The surface covered by the binder was made of helices, neighbouring strands and a short stretch of loop, with many lysines and arginines among its smaller and aromatic side chains. It belongs to a putative endonuclease from Pasteurellaceae, of which the sequence here may be a single domain. All structures and outcomes were model predictions, so experiments might show different effects on binding.

Target sequence: MKYLTELGLPLIKPHFAQNIELGNTDLIAAKPWSVYLLHCSNQAFYCGISNQPEQRFKAHLAGKGAKFTRMHPPLEMRLVYQALSRAEASRLEAKIKRLSAAQKRSLWCKLAEYLSG

Starting design, a helical minibinder of 74 residues: QFSDEEVAKFMNDEDDFAERTGNTIAVGLESSSKEARRLARRLKRIFKRWKKTKSKRLMRRMLRLSFRILDLIP

Here is the predicted structure of the unmutated complex.
């Protein structure tokens, strides 16, 4: 949690490195959005949001994402936040996109592993 | 507010920009705030024009509207 405040990001309990169990359909259905980072082949980080992050990762791998991830295929996805409204995820995405490359790397190193390509 | 470098950075990837703008329009239209809905309808109209022209001037207007909408939503 200190990692978020050191980067000027809001604390959203309990969702950094979140362990929400699949099967809590009421919570997921109400706020299904995640904020994610991709570690890409050029060693840079791409930030996005999705309500189906696994499907989104597959789309990035298939070249159906942004220009950045088509040119620099993603190697791994990690989640920064889970269980958000679309509005919350959109605001957090904007803040994370403003981080420097070094700040994104620092954040990345503290996130739990999630999906690899 | 964003620096000129940050604006250019957001505008460099048109696919990413379009996806983010679409998300902001959706959030704004679903808002309980009348002002956010009004701004989102305006953003949607400009977005249609931008899809045809890819105008950098329109992108700057869309970016400013996007952040105004996000600031209004709880």
């Amino acid at each position: 949690m200190k990692y978020l405040t050191e980067l000027g990001l809001p604390l959203i309990k309990p969702h950094f490195a979140q362990n929400i169990e699949l099967g809590n359909t009421d919570l997921i259905a109400a706020k299904p959005w995640s904020v994610y980072l991709l570690h890409c082949s050029n060693q840079a980080f791409y930030c996005g949001i999705s309500n189906q992050p696994e499907q989104r990762f597959k789309a990035h791998l298939a070249g159906k994402g942004a220009k950045f991830t088509r040119m620099h295929p993603p190697l791994e996805m990690r989640l920064v936040y889970q269980a958000l409204s679309r509005a919350e995820a959109s605001r957090l995405e904007a803040k994370i996109k403003r981080l420097s490359a070094a700040q994104k790397r620092s954040l990345w190193c503290k996130l739990a592993e999630y999906l690899s390509g | 507010q964003f620096s000129d470098e940050e604006v250019a950075k957001f505008m460099n990837d048109e696919d990413d920009f379009a996806e983010r703008t679409g998300n902001t329009i959706a959030v704004g239209l679903e808002s309980s705030s009348k002002e956010a809905r009004r701004l989102a309808r305006r953003l949607k109209r400009i977005f249609k024009r931008w899809k045809k022209t890819k105008s950098k001037r329109l992108m700057r207007r869309m970016l400013r509207l996007s952040f105004r909408i996000l600031d209004l939503i709880p």

Substitutions were made in the binder, two at a time, and each variant was compared with the best design so far.

The first trial combined D16L and E19N, and the modelled interaction became much weaker. In the binder's second helix, Asp16 had formed a hydrogen bond with target Tyr46 and a salt bridge with Lys97, while Glu19 had paired with target Arg56. The variant could not be placed reliably, plausibly because neutral side chains cannot make those charge pairs.

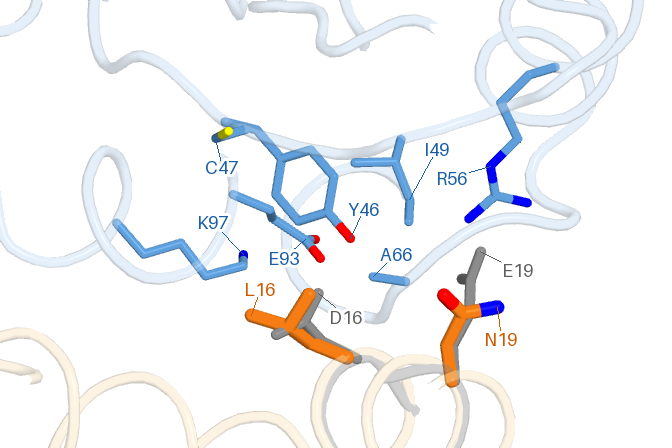
D16L and E19N overlaid on the earlier pose near target Tyr46, Arg56 and Lys97, with old side chains gray, new ones orange and target residues blue. Each close-up shows one of several predicted models, with close polar atoms joined by dashes; only those that persist from model to model count as bonds in the text.

With N23D and L70F, the predicted effect was negative. Binder Asn23 had hydrogen-bonded to target Arg86, and Leu70, in the binder's fourth helix, had rested against target Arg91. An aspartate might seem suited to an arginine, and a phenylalanine offers more nonpolar surface, yet no dependable pose emerged to show which had caused trouble.

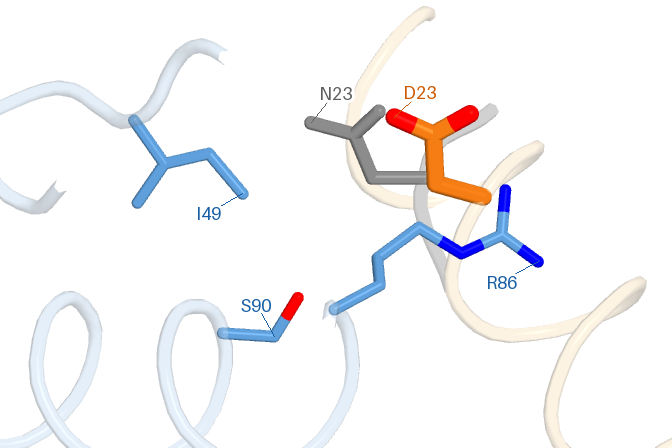
N23D beside target Ile49, Arg86 and Ser90.

E19K with L70Q weakened the modelled interaction greatly. The variant's position was uncertain, but lysine would set a positive charge opposite target Arg56, and glutamine would put a polar group where leucine had lain against target Arg91.

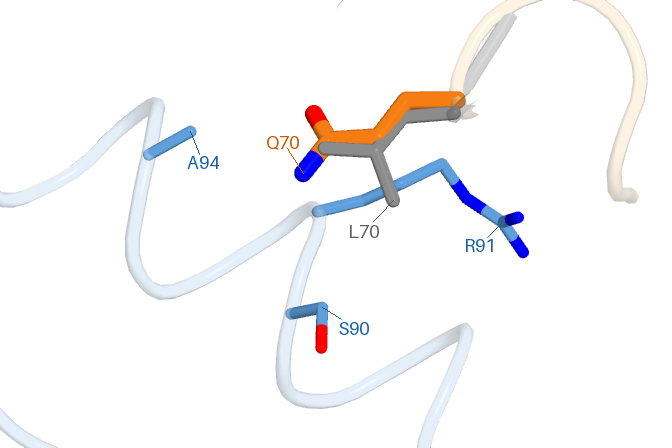
L70Q overlaid on the earlier pose near target Ser90, Arg91 and Ala94.

Next came D15E and E19T, with a strongly negative predicted effect. Binder Asp15, in the second helix, had formed a salt bridge with target Arg70. Glutamate kept that charge at a longer reach, whereas threonine could not replace Glu19's salt bridge to target Arg56. The latter seemed the likelier cost, though there was no trustworthy pose to check.

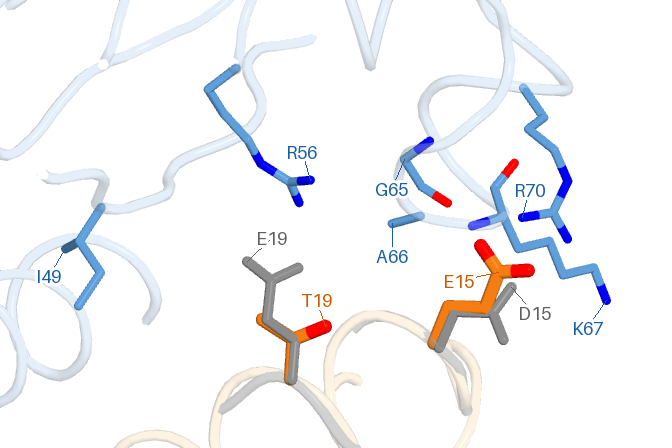
D15E and E19T overlaid on the earlier pose near target Arg56, Lys67 and Arg70.

Pairing Q1Y with D16L made the modelled interaction far weaker, and the binder found no convincing placement. Its terminal Gln1 had only grazed target Arg98, so suspicion fell mainly on Asp16, whose polar bonds to target Tyr46 and Lys97 a leucine cannot make.

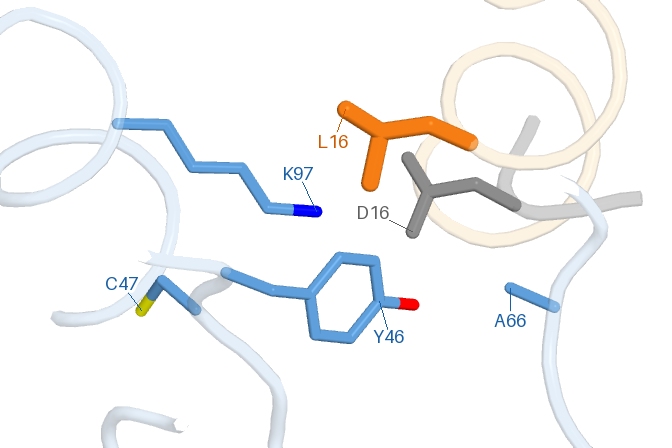
D16L beside target Tyr46, Ala66 and Lys97.

For E6F and K9M, both in the binder's first helix, the predicted effect was large and negative. Glu6 had paired with target Arg98, and Lys9 had hydrogen-bonded to the backbone of target Lys97. Methionine would relieve the like-charge approach to target Lys104, but neither new side chain could keep the old polar bonds. The pose was left unresolved.

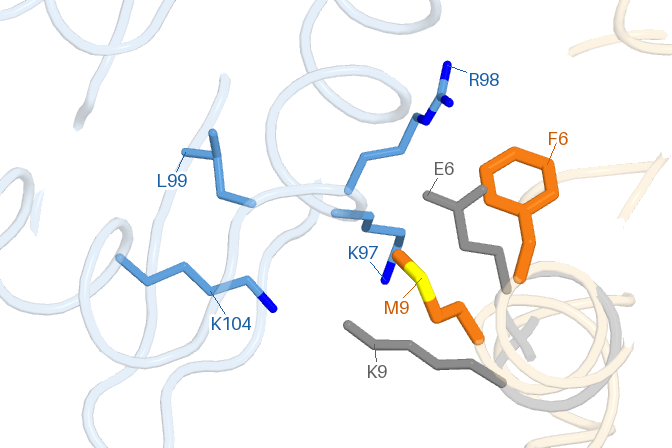
E6F and K9M overlaid on the earlier pose near target Lys97, Arg98 and Lys104.

A26P and F67K produced a much weaker modelled interaction. Binder Ala26 had scarcely reached target Arg86, but it sat in the second helix, which proline could distort. Binder Phe67, in the fourth helix, had covered target Ala94, a poor partner for lysine's charge. Either could explain why the variant had no reliable pose.

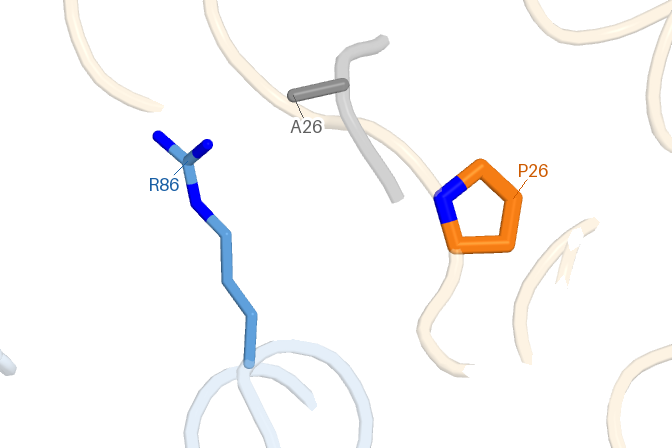
A26P overlaid on the earlier pose near target Arg86.

The predicted effect of D13A with E19Q was strongly negative. From a binder loop, Asp13 had hydrogen-bonded to the backbone of target Lys67 and Phe68, which alanine's side chain cannot do. Glutamine kept the shape of Glu19 but not its charge for target Arg56. The placement was again doubtful, and both losses may have mattered.

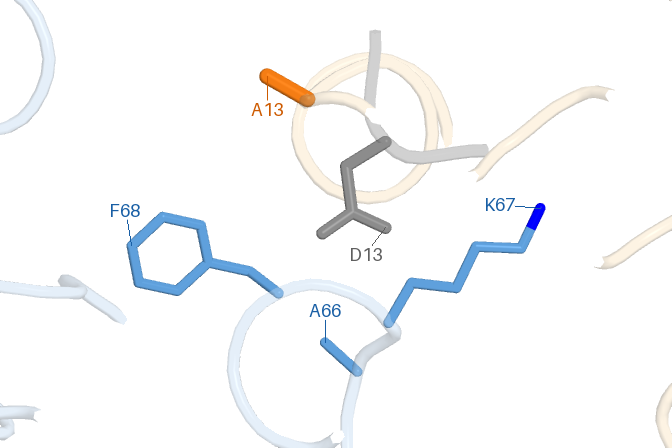
D13A beside target Ala66, Lys67 and Phe68.

With K9Q and R20F, the modelled interaction became stronger. Arg20, in the binder's second helix, had lain against target Glu93 and Lys97, close to the lysine's like charge, whereas phenylalanine settled against target Ala94. Binder Gln9 gave up the backbone hydrogen bond and only brushed target Lys97 and Lys104, and binder Asn23 lost its packing against target Arg86. Removing positive charges near target lysines and covering a small nonpolar residue probably outweighed those losses. Both substitutions were carried forward.

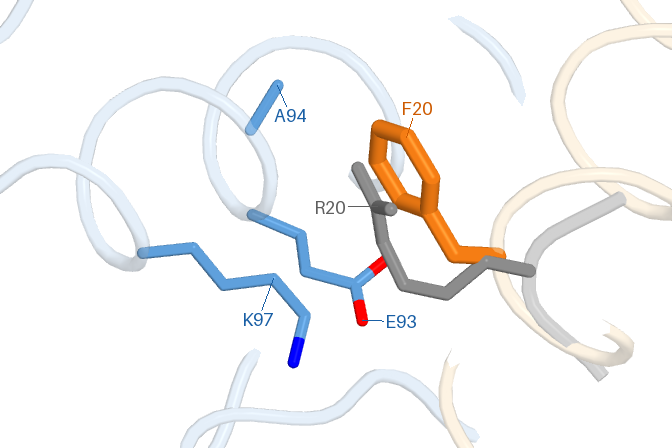
R20F beside target Glu93, Ala94 and Lys97.

F10K and F20K had a large negative predicted effect, leaving no credible pose. Binder Phe10, in the first helix, had leaned on target Lys97, and Phe20 on target Ala94. Lysines would replace that aromatic packing with positive charges beside an already positive surface.

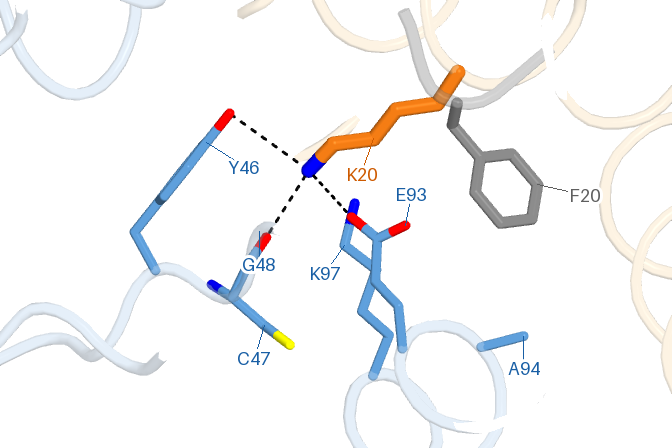
F20K beside target Tyr46, Glu93, Ala94 and Lys97.

E6L together with F10Y made the modelled interaction much stronger. Tyrosine kept an aromatic ring and hydrogen-bonded to target Lys97, where phenylalanine had only packed. Binder Leu6 gave up the salt bridge to target Arg98 and made only glancing contact with Lys97. Nearby, binder Gln9 met target Phe68, binder Asn12 gained a backbone hydrogen bond to target Lys67, and binder Asp15 lost its salt bridge to target Arg70. The gain may therefore have reflected a wider adjustment as well as the new hydroxyl. This became the best design so far.

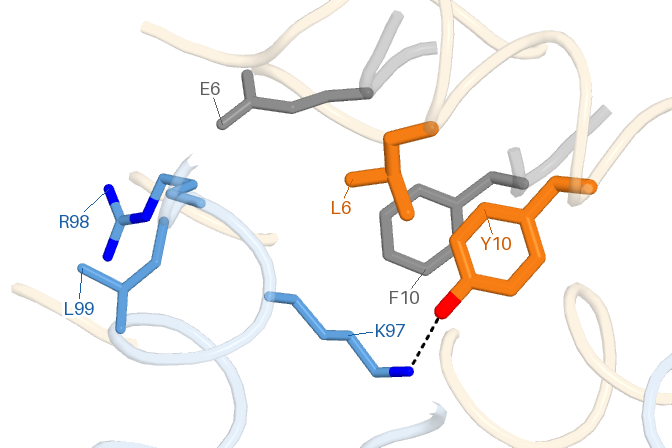
F10Y and E6L near target Lys97, Arg98 and Leu99.

When S3Y was combined with L6E, the predicted effect was strongly negative. Binder position 3, in the opening loop, made no lasting target contact before or after, and the restored Glu6 only skimmed target Arg98. Binder Tyr10 went from hydrogen-bonding with target Lys97 to merely resting on it, and binder Asp16 came near the like charge of target Glu93. These indirect changes may have contributed, but the substituted residues' own contacts explained little.

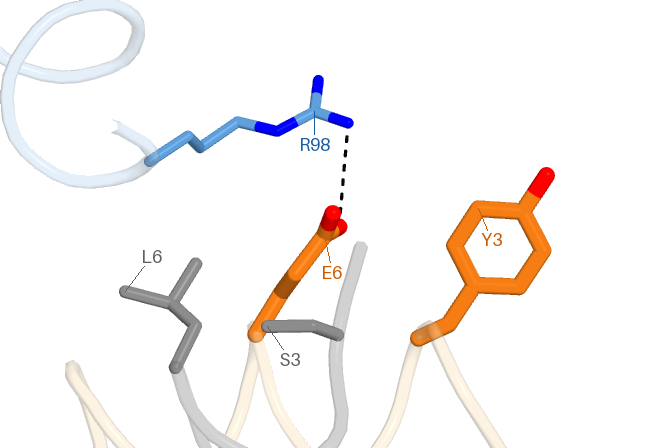
L6E and S3Y near target Arg98, with the old binder overlaid on the new pose.

A26Y with V27E left the modelled interaction far weaker and the pose undetermined. Val27, in the binder's second helix, had fitted against target Arg86 and Ala87. Glutamate might have paired with the arginine but would suit the alanine poorly, and tyrosine at binder position 26 may have been too bulky.

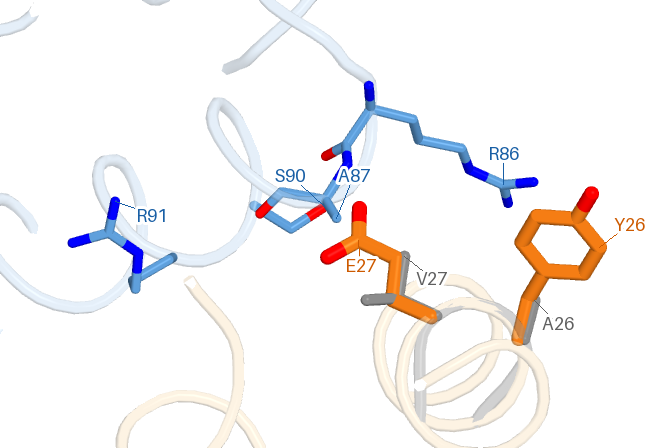
A26Y and V27E overlaid on the earlier pose near target Arg86, Ala87 and Arg91.

For L6E and K54G, the predicted effect was positive. Neither Glu6 nor Gly54, in a binder loop, held a persistent contact with the target, so direct contacts did not explain the gain. Binder Tyr10 traded its hydrogen bond to target Lys97 for packing against Arg98, while binder Met11 met target Lys97 and binder Asn12 met target Tyr46. Since L6E had now appeared with opposite outcomes, its partner substitution seemed to matter. Both substitutions were kept, returning position 6 to its starting residue.

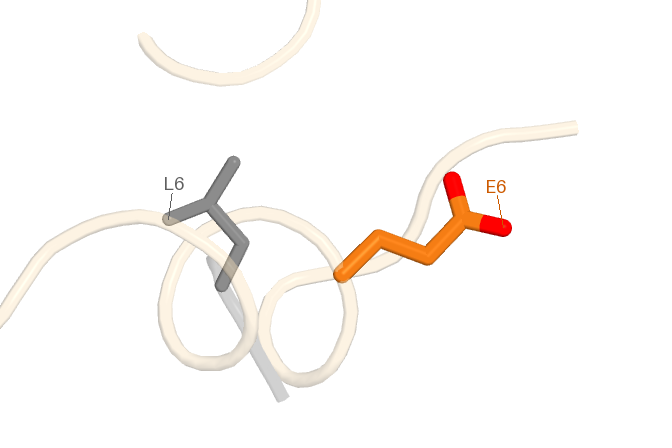
L6E with the old binder overlaid on the new pose and no target residue close enough to be drawn.

D15K and A26I weakened the modelled interaction by a large margin. Binder Asp15 had touched target Ala66 and hydrogen-bonded to the backbone of Lys67, whereas lysine reached the backbone of target Lys64. Binder Ile26 gained packing against target Arg86, but the newly acquired contacts of binder Tyr10, Met11 and Asn12 disappeared. Reversing a charge near target lysines may have unsettled this region.

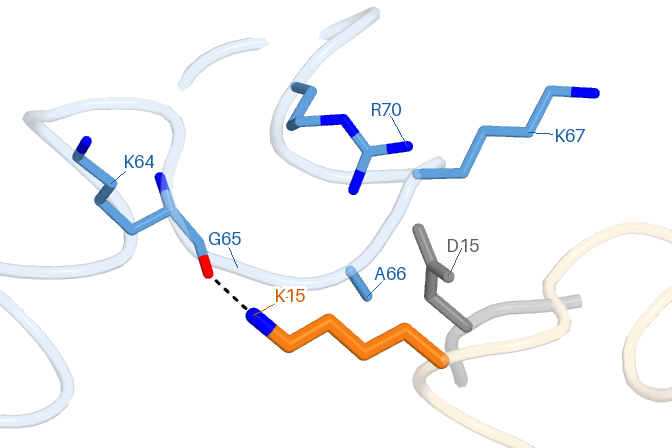
D15K beside target Lys64, Ala66, Lys67 and Arg70.

With E19D and F20L, the predicted effect was heavily negative, although both kept their chemical class. Binder Phe20 by now spanned target Glu93, Ala94 and Lys97, and leucine would cover less of that patch. Aspartate might fall short of target Arg56. Without a reliable pose, both explanations remained inferences.

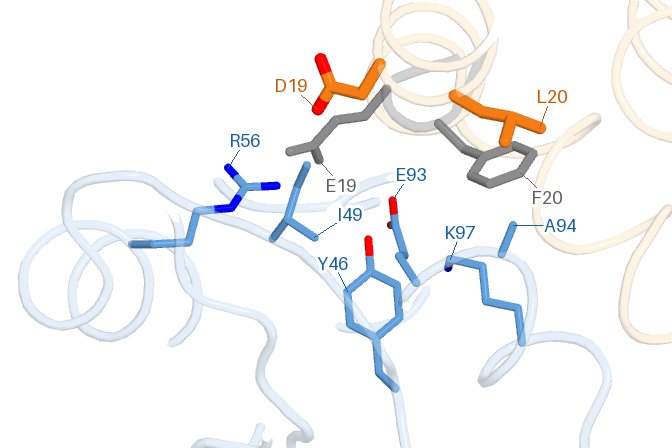
E19D and F20L near target Arg56, Glu93, Ala94 and Lys97.

The modelled interaction was much weaker with E19N and D71E. Binder Asn19 made only faint contact with target Tyr46, Arg56 and Gly65, losing the salt bridge. In the binder's fourth helix, Asp71 had paired with target Arg98, but the longer glutamate found no stable partner. Binder Phe20 also parted from target Glu93, and binder Leu70 from target Ala94. Reach, as well as charge, appeared to matter.

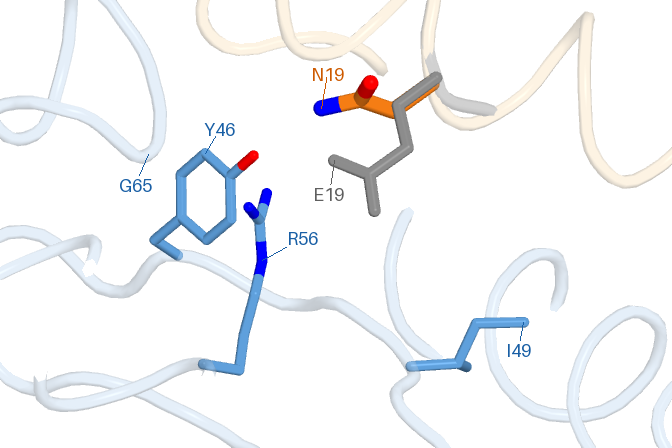
E19N beside target Tyr46, Arg56 and Gly65.

Y10E with D71N had a strongly negative predicted effect. Both binder positions had engaged target Arg98, Tyr10 by packing and Asp71 by a salt bridge. Glu10 only grazed target Lys97, and Asn71 kept no regular contact. The pose shifted: binder Asp15 regained target Arg70, but binder Asn12 left target Tyr46 and Phe68. Losing both holds on the arginine probably allowed the movement.

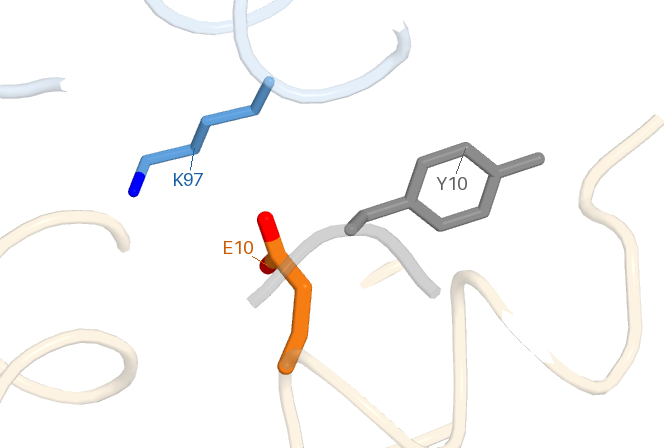
Y10E near target Lys97, with the old binder overlaid on the new pose.

The best design overall was the one produced by L6E and K54G, which differed from the start by K9Q, F10Y, R20F and K54G. Its modelled interaction was far stronger than the starting design's, and its interface was predicted with confidence.

Final design: QFSDEEVAQYMNDEDDFAEFTGNTIAVGLESSSKEARRLARRLKRIFKRWKKTGSKRLMRRMLRLSFRILDLIP

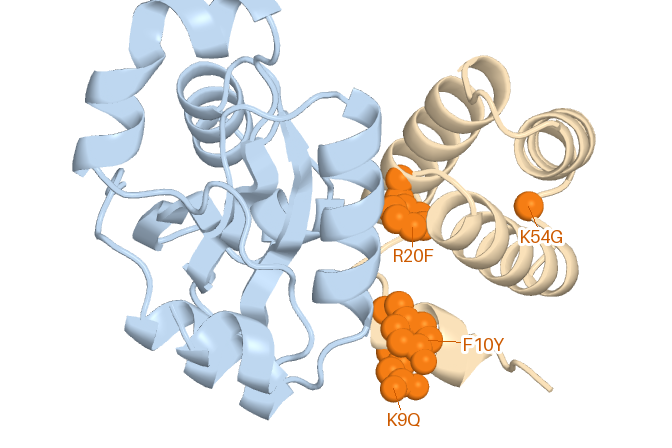
The final complex, with the target pale blue, the binder pale orange and the side chains that differ from the start as orange spheres.

Because substitutions came in pairs, the preferences of single positions remained inferences. The predictions favored well-placed acidic side chains on the binder: Glu19 for target Arg56, Asp16 for target Lys97, Asp71 for target Arg98, and Asp13 and Asp15 for the backbone around target Lys67. Every variant that replaced Glu19 had a much weaker modelled interaction.

They also favored aromatic and nonpolar cover for the target helix running from Arg86 to Arg98. Binder Phe20, Phe67 and Leu70 gathered around target Ala94, binder Val27 and Ile73 met target Ala87, and binder Tyr10 and Met11 lay against target Arg98 and Lys97. Binder Asn12 and Asn23 added hydrogen bonds to the backbone of target Phe45 and to target Arg86. The predictions argued against adding positive charge to the binding face, putting charged residues in place of nonpolar packing, enlarging binder Ala26, or assuming that aspartate and glutamate were interchangeable.